Changes to a minibinder against RNA 2',3'-cyclic phosphodiesterase

The target is RNA 2',3'-cyclic phosphodiesterase from Sulfurimonas.

Target sequence: MKPLFLALKAKLNDYEKIQSDFSKLIKGKWVPGDNLHITINYFGDKFTLEELLEKLPSLITPVPELQLSGLGYFEKNKILYIKSEVKGLTSLSEAISNEFSLPQTKEFIPHVTLMRIKSITDIKGFKEMIDNYKDEELGSVATTPELMQSEIRHPGGAVYTSLQSF

Starting binder: NELEEILKKVIKVLKKVFSTKKFLKKYKAGKIKVFDEFLKEFKKALGKKYSDEYLDELADDIYEFLMDNMDFEIFIAYIKELK

In silico complex, binder last:
């Protein structure tokens, strides 16, 4: 199983500082720095590379430079993330999802996942730390989407390979 | 290989558990800790063959692999369509 997804690579100004600031507040697995990204579409195993490459180039346009500013928390999934500007990503994601009949949520929220939280040791401190990052510019996002292949490794987790840059 | 066979077993269990109306009701009501439920079902599927320490480390890697690239609601829709 080597699922495919379309992404924008992300790079943080100081990922170690973020990890340090949260180290006593939450426990879980941090996304490796090399894996940081915004997911535009997830194809899974439903399509071959050839099938995707037949249509994706005509659907994809370069993305404007997106601001990564502030932190958020998806409470139901316990995901700590960096907020991203939308700037047409919703329309791009919807067009691709419609073309390939992919599942869609009611609201596309572009973001960079930082950590899957197993437990919050200090809820008040956690919420305060998220607020401390309000309006702080945290990194940059590539403007060229890439078709990524995910492969499971143990130990190590998900390893990504770029199959095509657009 | 062994990791691919483990992954197939885990997906089969997740499809059986996470796509039910019962689970989805609890999730929407905020009554589910997703990773905890994943870990519980993961260990039930594999627990007699492997140590708890190994299963904890493997669960982290598999959960990252499955959940890294999609919203949980998208994951639920995806897992329902898996064979």
């Amino acid at each position: 199983m080597k699922p495919l997804f379309l992404a924008l690579k992300a790079k943080l100004n100081d990922y170690e500082k973020i990890q340090s600031d949260f180290s006593k507040l939450i426990k879980g697995k941090w996304v490796p720095g090399d894996n940081l990204h915004i997911t535009i579409n997830y194809f899974g195993d439903k399509f071959t590379l050839e099938e995707l490459l037949e249509k994706l180039p005509s659907l994809i346009t370069p993305v404007p430079e997106l601001q990564l500013s502030g932190l958020g928390y998806f409470e139901k999934n316990k995901i700590l993330y960096i907020k991203s500007e939308v700037k047409g990503l919703t329309s791009l994601s919807e067009a691709i999802s419609n073309e390939f009949s992919l599942p869609q949520t009611k609201e596309f929220i572009p973001h960079v996942t930082l950590m899957r939280i197993k437990s919050i040791t200090d809820i008040k401190g956690f919420k305060e730390m998220i607020d401390n990052y309000k309006d702080e510019e945290l990194g940059s996002v590539a403007t060229t989407p890439e078709l990524m292949q995910s492969e499971i490794r143990h130990p190590g987790g998900a390893v990504y390979t770029s199959l095509q840059s657009f | 290989n062994e990791l691919e066979e483990i992954l197939k077993k885990v997906i089969k269990v997740l499809k059986k558990v996470f796509s039910t109306k019962k689970f989805l009701k609890k999730y929407k009501a905020g009554k589910i800790k997703v990773f905890d439920e994943f870990l519980k079902e993961f260990k039930k599927a594999l627990g007699k063959k492997y140590s708890d320490e190994y299963l904890d480390e493997l669960a982290d890697d598999i959960y990252e692999f499955l959940m890294d690239n999609m919203d949980f609601e998208i994951f639920i829709a995806y897992i329902k369509e898996l064979k």

All structures and binding outcomes here are computed, not measured.

The first design changes the binder's L7R and F35I, and predicted affinity is much lower. In helix 1, R7 scarcely reaches target M1, which L7 packed against, and binder I11 loses M1 too. I35, in helix 3, trades target K118 for K78. Lost hydrophobic cover on the methionine may contribute. The starting binder remains the incumbent.

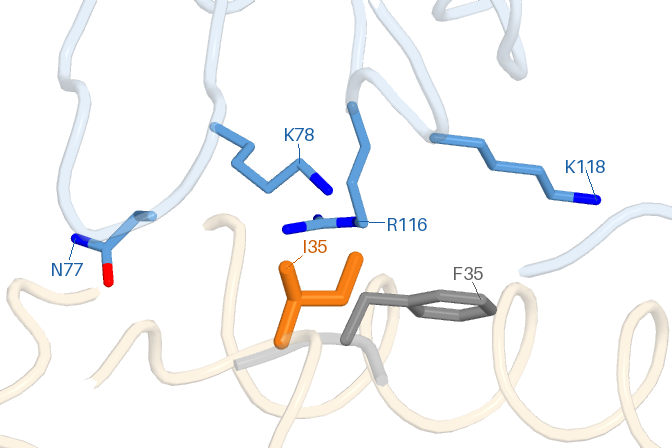
F35I near target K78 and K118, with the old side chain gray, the new one orange and target residues blue. Throughout, dashed lines are the polar contacts of just the one model drawn; only those that persist from model to model count as bonds in the text.

D61S with E73Y is predicted to weaken binding and is dropped. D61, in helix 4, forms a salt bridge with target K29 and hydrogen bonds with H154 and the backbone of G156 and G157. Short, neutral serine only grazes that loop. Position 73 has no stable contact either way, so the lost carboxylate is the likelier cause.

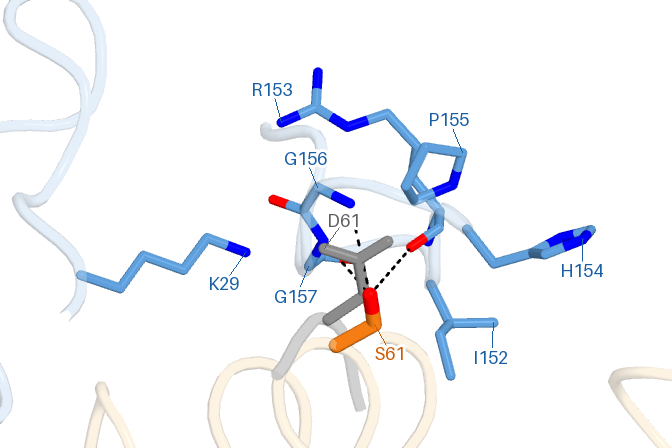
D61S beside target K29, H154, G156 and G157.

D68G and N69P, where helix 4 ends in a loop, are predicted to strengthen binding. Glycine gives up bonds to target R116 and Y160, but its backbone hydrogen-bonds to H37. Proline keeps the packing on target F5 and Y42 and bonds to T39 through its backbone. Together they may settle the turn against the target's strands. This design becomes the incumbent.

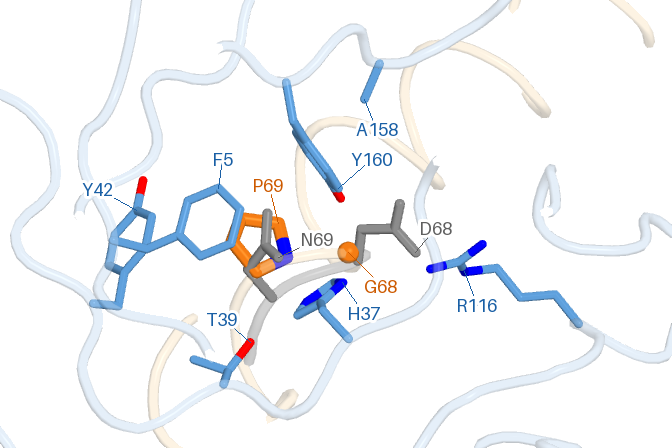
D68G and N69P near target F5, H37, T39 and Y42.

With P69E and D71E in that loop, the binder is far less likely to bind, by the model. E69 hydrogen-bonds to target H37, T39 and Y160, and E71 packs on T105, but binder G68 loses its bond to H37. Burying a charge among aromatic rings may cost more than the new bonds repay. The incumbent stays.

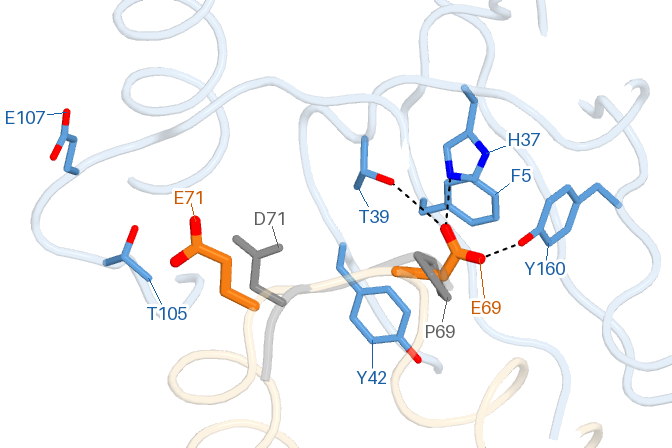
P69E and D71E near target H37, T39, T105 and Y160.

Next come K28D and E64D, and predicted affinity is higher. In helix 2, a lysine that hardly met target K76 becomes an aspartate that forms a salt bridge with it. In helix 4, D64 stays against target K29 while adding a salt bridge to R116 and a hydrogen bond to the A158 backbone. Both suit this positive surface, though their shares are unknown. Both carry forward.

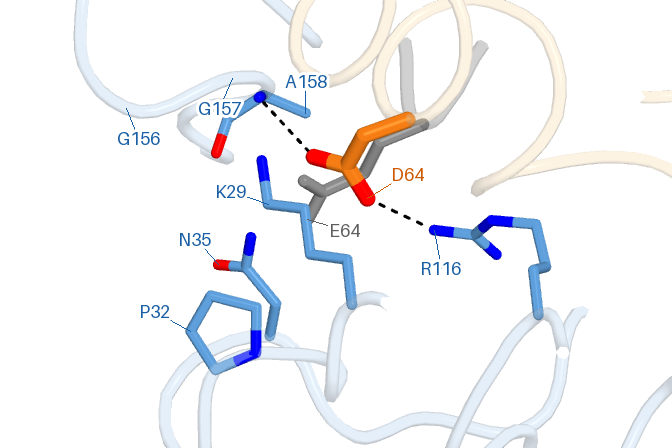
E64D among target K29, R116 and A158.

F65Y with M70Y is predicted to be very harmful. F65, in helix 4, packs on target M1, P3, S150 to I152 and A158. Tyrosine keeps most of this and hydrogen-bonds to the M1 backbone, while Y70 lies on target Y42 as methionine did. Binder L7 loses M1 and G68 loses H37, suggesting that added bulk shifts the fit. Neither change is kept.

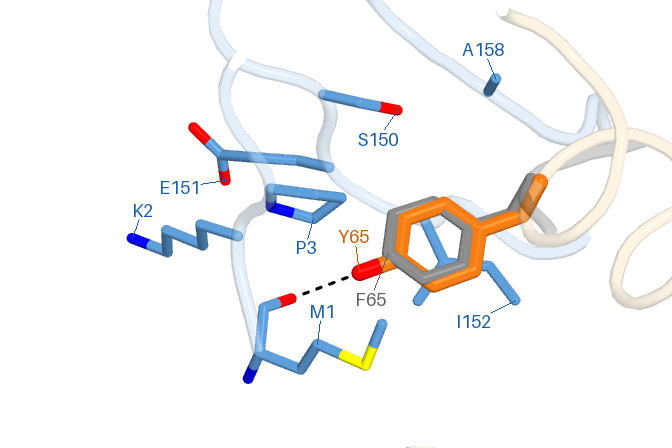
F65Y beside target M1, P3 and I152.

The model expects much weaker binding from Y54K and P69R, so the incumbent holds. K54, in helix 4, swaps ring packing on target H154 for a hydrogen bond. R69 extends to target S150 and Y160, but binder G68 loses H37 and I74 loses Y42. Like glutamate, arginine may be too long and charged for position 69.

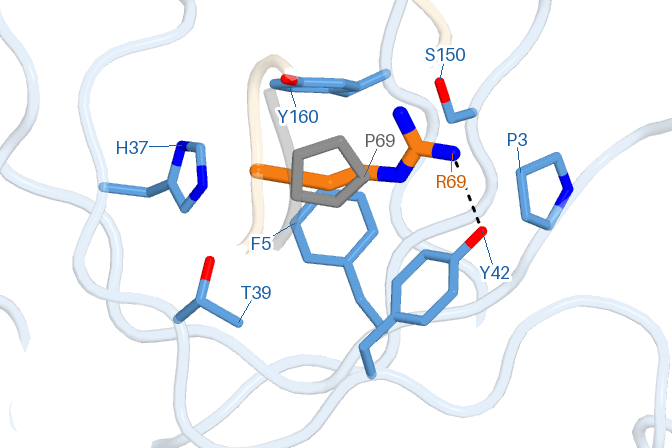
P69R among target F5, Y42, S150 and Y160.

D60E and F65I, both in helix 4, are predicted to weaken binding severely and are discarded. The model cannot place this binder with confidence, so there are no new contacts to read. The changes put at risk D60's salt bridge to target K118 and the broad packing of F65's flat ring.

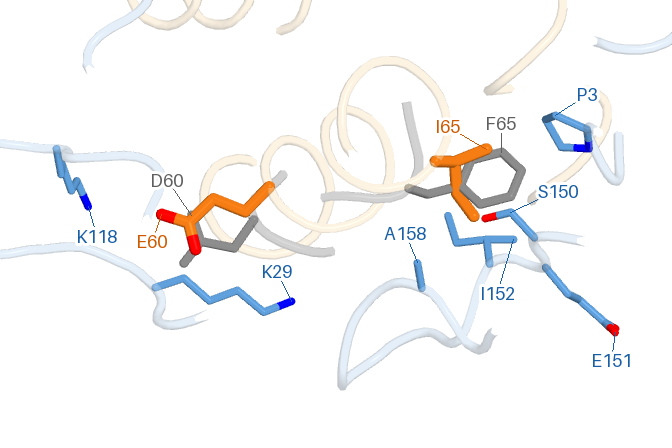
D60E and F65I with target P3, K118 and I152.

Paired with E4M, D60E leaves predicted affinity about the same. E60 keeps the salt bridge to target K118, while M4, in helix 1, loses a hydrogen bond to the target M1 backbone. This tolerance of glutamate points to F65I as the previous design's likely problem. The incumbent stays.

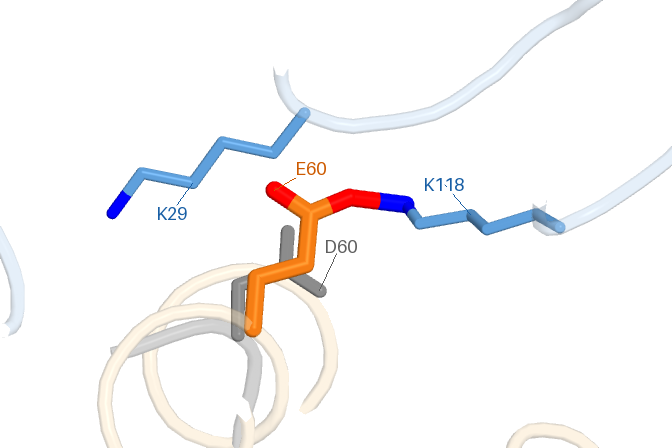
D60E near target K29 and K118.

E4Q with E81D is predicted to be harmless, with no gain to carry forward. Q4 retains the hydrogen bond to the target M1 backbone, which needs no charge. D81, in helix 5, still pairs with target K46 despite its shorter reach.

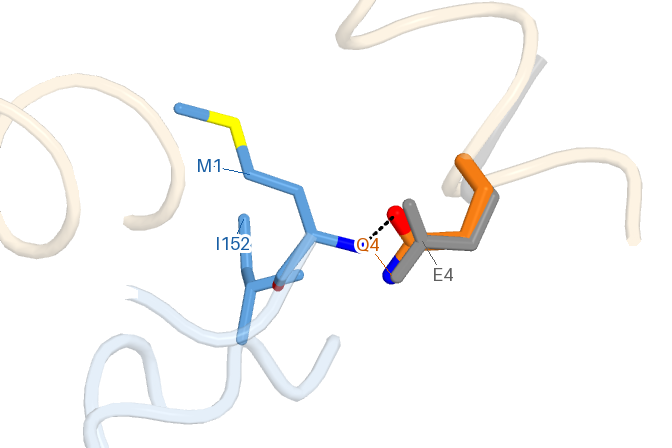
E4Q beside target M1 and I152.

The loop changes P69T and M70A are predicted to be helpful, giving a new incumbent. Threonine preserves proline's contacts with target F5, T39 and Y42 and adds packing on Y160. Alanine still reaches Y42. Binder G68 gains a hydrogen bond to Y160, and Y78 one to the target D45 backbone. A compact, uncharged loop may seat better, though neither change is tried alone.

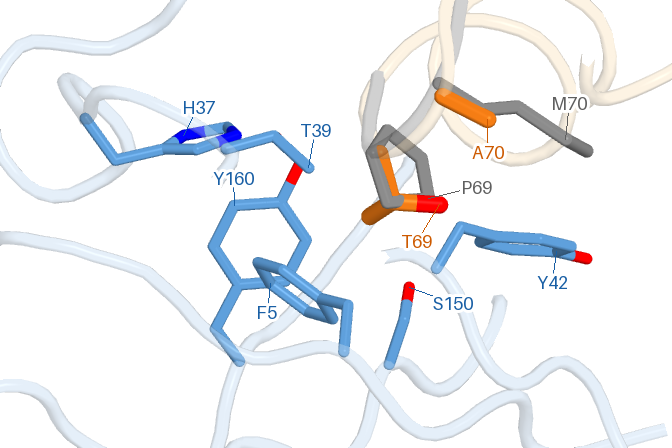
P69T and M70A near target F5, T39, Y42 and Y160.

F35E with G68W makes the design less likely to bind, by the model. E35 adds a salt bridge to target R116, and W68 packs on target W30, V31 and P32. However, position 68 loses its bond to Y160, and binder D64 its bond to A158. The large ring may unsettle the end of helix 4. Both changes are dropped.

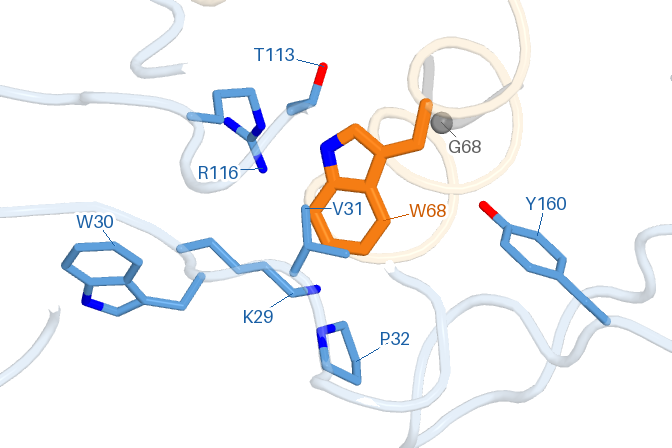
G68W near target W30, V31, P32 and Y160.

Predicted affinity falls sharply with M67E and I74L, leaving the incumbent in place. Position 67, in helix 4, moves from target R116 to I79. In helix 5, isoleucine covered target Y42 and P103 to T105, whereas leucine meets only T105. The salt bridges from binder D28 to K76 and D64 to K29 also disappear, suggesting a wider shift.

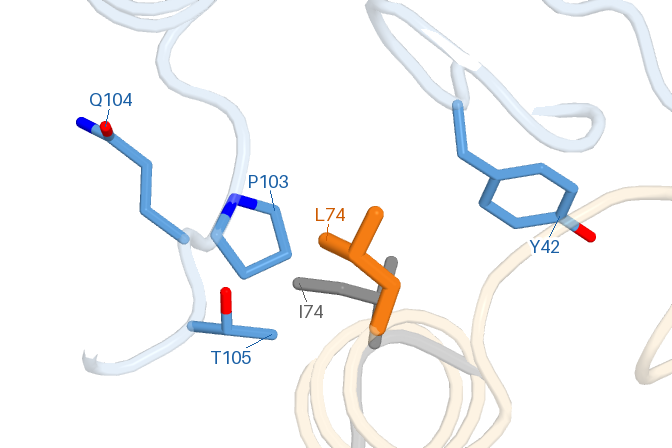
I74L beside target Y42, P103, Q104 and T105.

D61Q and Y63H, in helix 4, are predicted to be highly harmful and are not kept. No reliable pose emerges. Glutamine removes the charge that paired with target K29, as serine did, and histidine replaces the ring that lay on target R116. Either could matter.

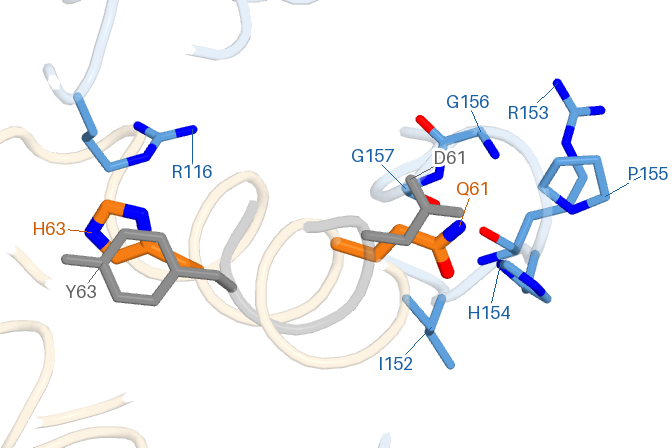
D61Q and Y63H laid onto the earlier design's pose, near target R116 and H154 to G157.

L3K with F65W is predicted to weaken binding greatly, and the incumbent stands. In helix 1, K3 loses leucine's packing on target I152. W65 keeps most of phenylalanine's neighbors and hydrogen-bonds to the target S150 backbone, but leaves A158. Lost hydrophobic contact or an oversized ring could be responsible.

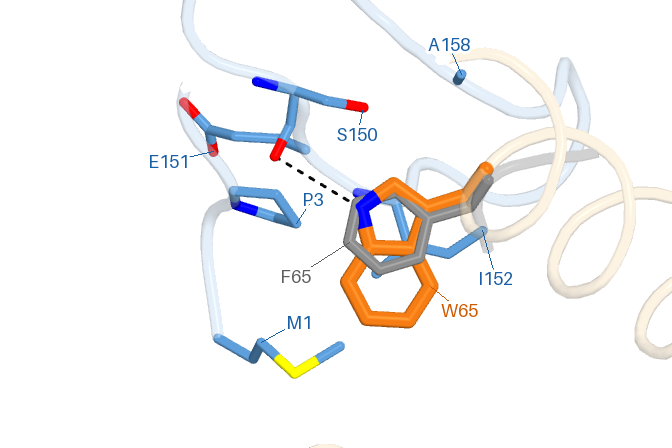
F65W among target M1, P3, S150 and I152.

For I11Y and Y78K, predicted affinity is lower, and neither is retained. Y11 still rests on target M1. Y78, in helix 5, spanned target M1, Y42, G44 and K46 and bonded to the D45 backbone, whereas lysine reaches only Y42 and P103. Binder F65 also loses M1. The ring probably covers this patch better than a flexible, charged chain.

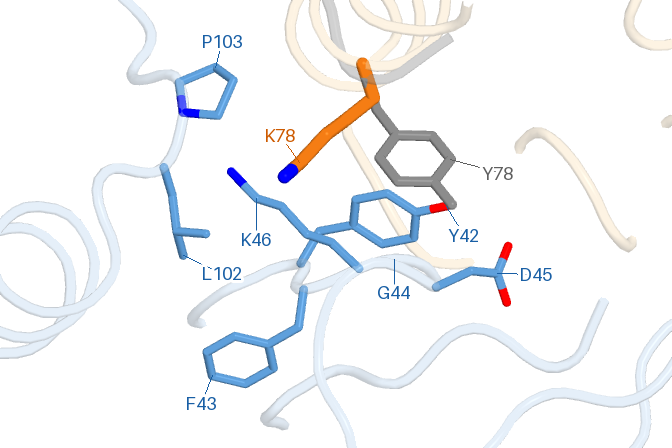
Y78K near target Y42, D45, K46 and P103.

The best design is the last incumbent, carrying K28D, E64D, D68G, N69T and M70A. Its predicted affinity is much higher than the starting binder's, and its interface is modelled with confidence.

Final binder: NELEEILKKVIKVLKKVFSTKKFLKKYDAGKIKVFDEFLKEFKKALGKKYSDEYLDELADDIYDFLMGTADFEIFIAYIKELK

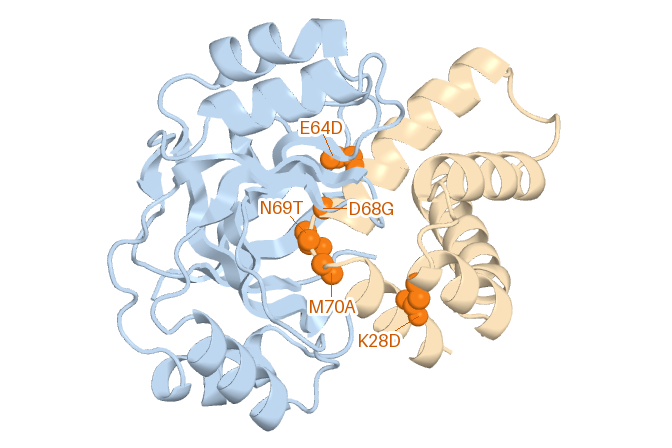
The final complex, with the target pale blue, the binder pale orange and side chains that differ from the start as orange spheres.

The predictions favor acidic binder residues facing the target's positive charges: D28 at K76, D61 at K29 and the H154 to G157 loop, and D64 at K29 and R116. Either aspartate or glutamate appears to serve at 60, facing K118, and at 81, facing K46. They also favor a compact, uncharged turn of G68, T69 and A70 against target F5, H37, T39, Y42 and Y160.

The preferred packing comes from binder F65 on target P3 and S150 to I152, L3 and I11 on target I152 and M1, and I74 and Y78 around target Y42. Since changes come in pairs, single-position lessons are inferences, but the predictions argue against replacing F65, neutralizing D61, adding bulk at 68, or putting long charged side chains at 69 or in place of the hydrophobic contacts, even when new hydrogen bonds form.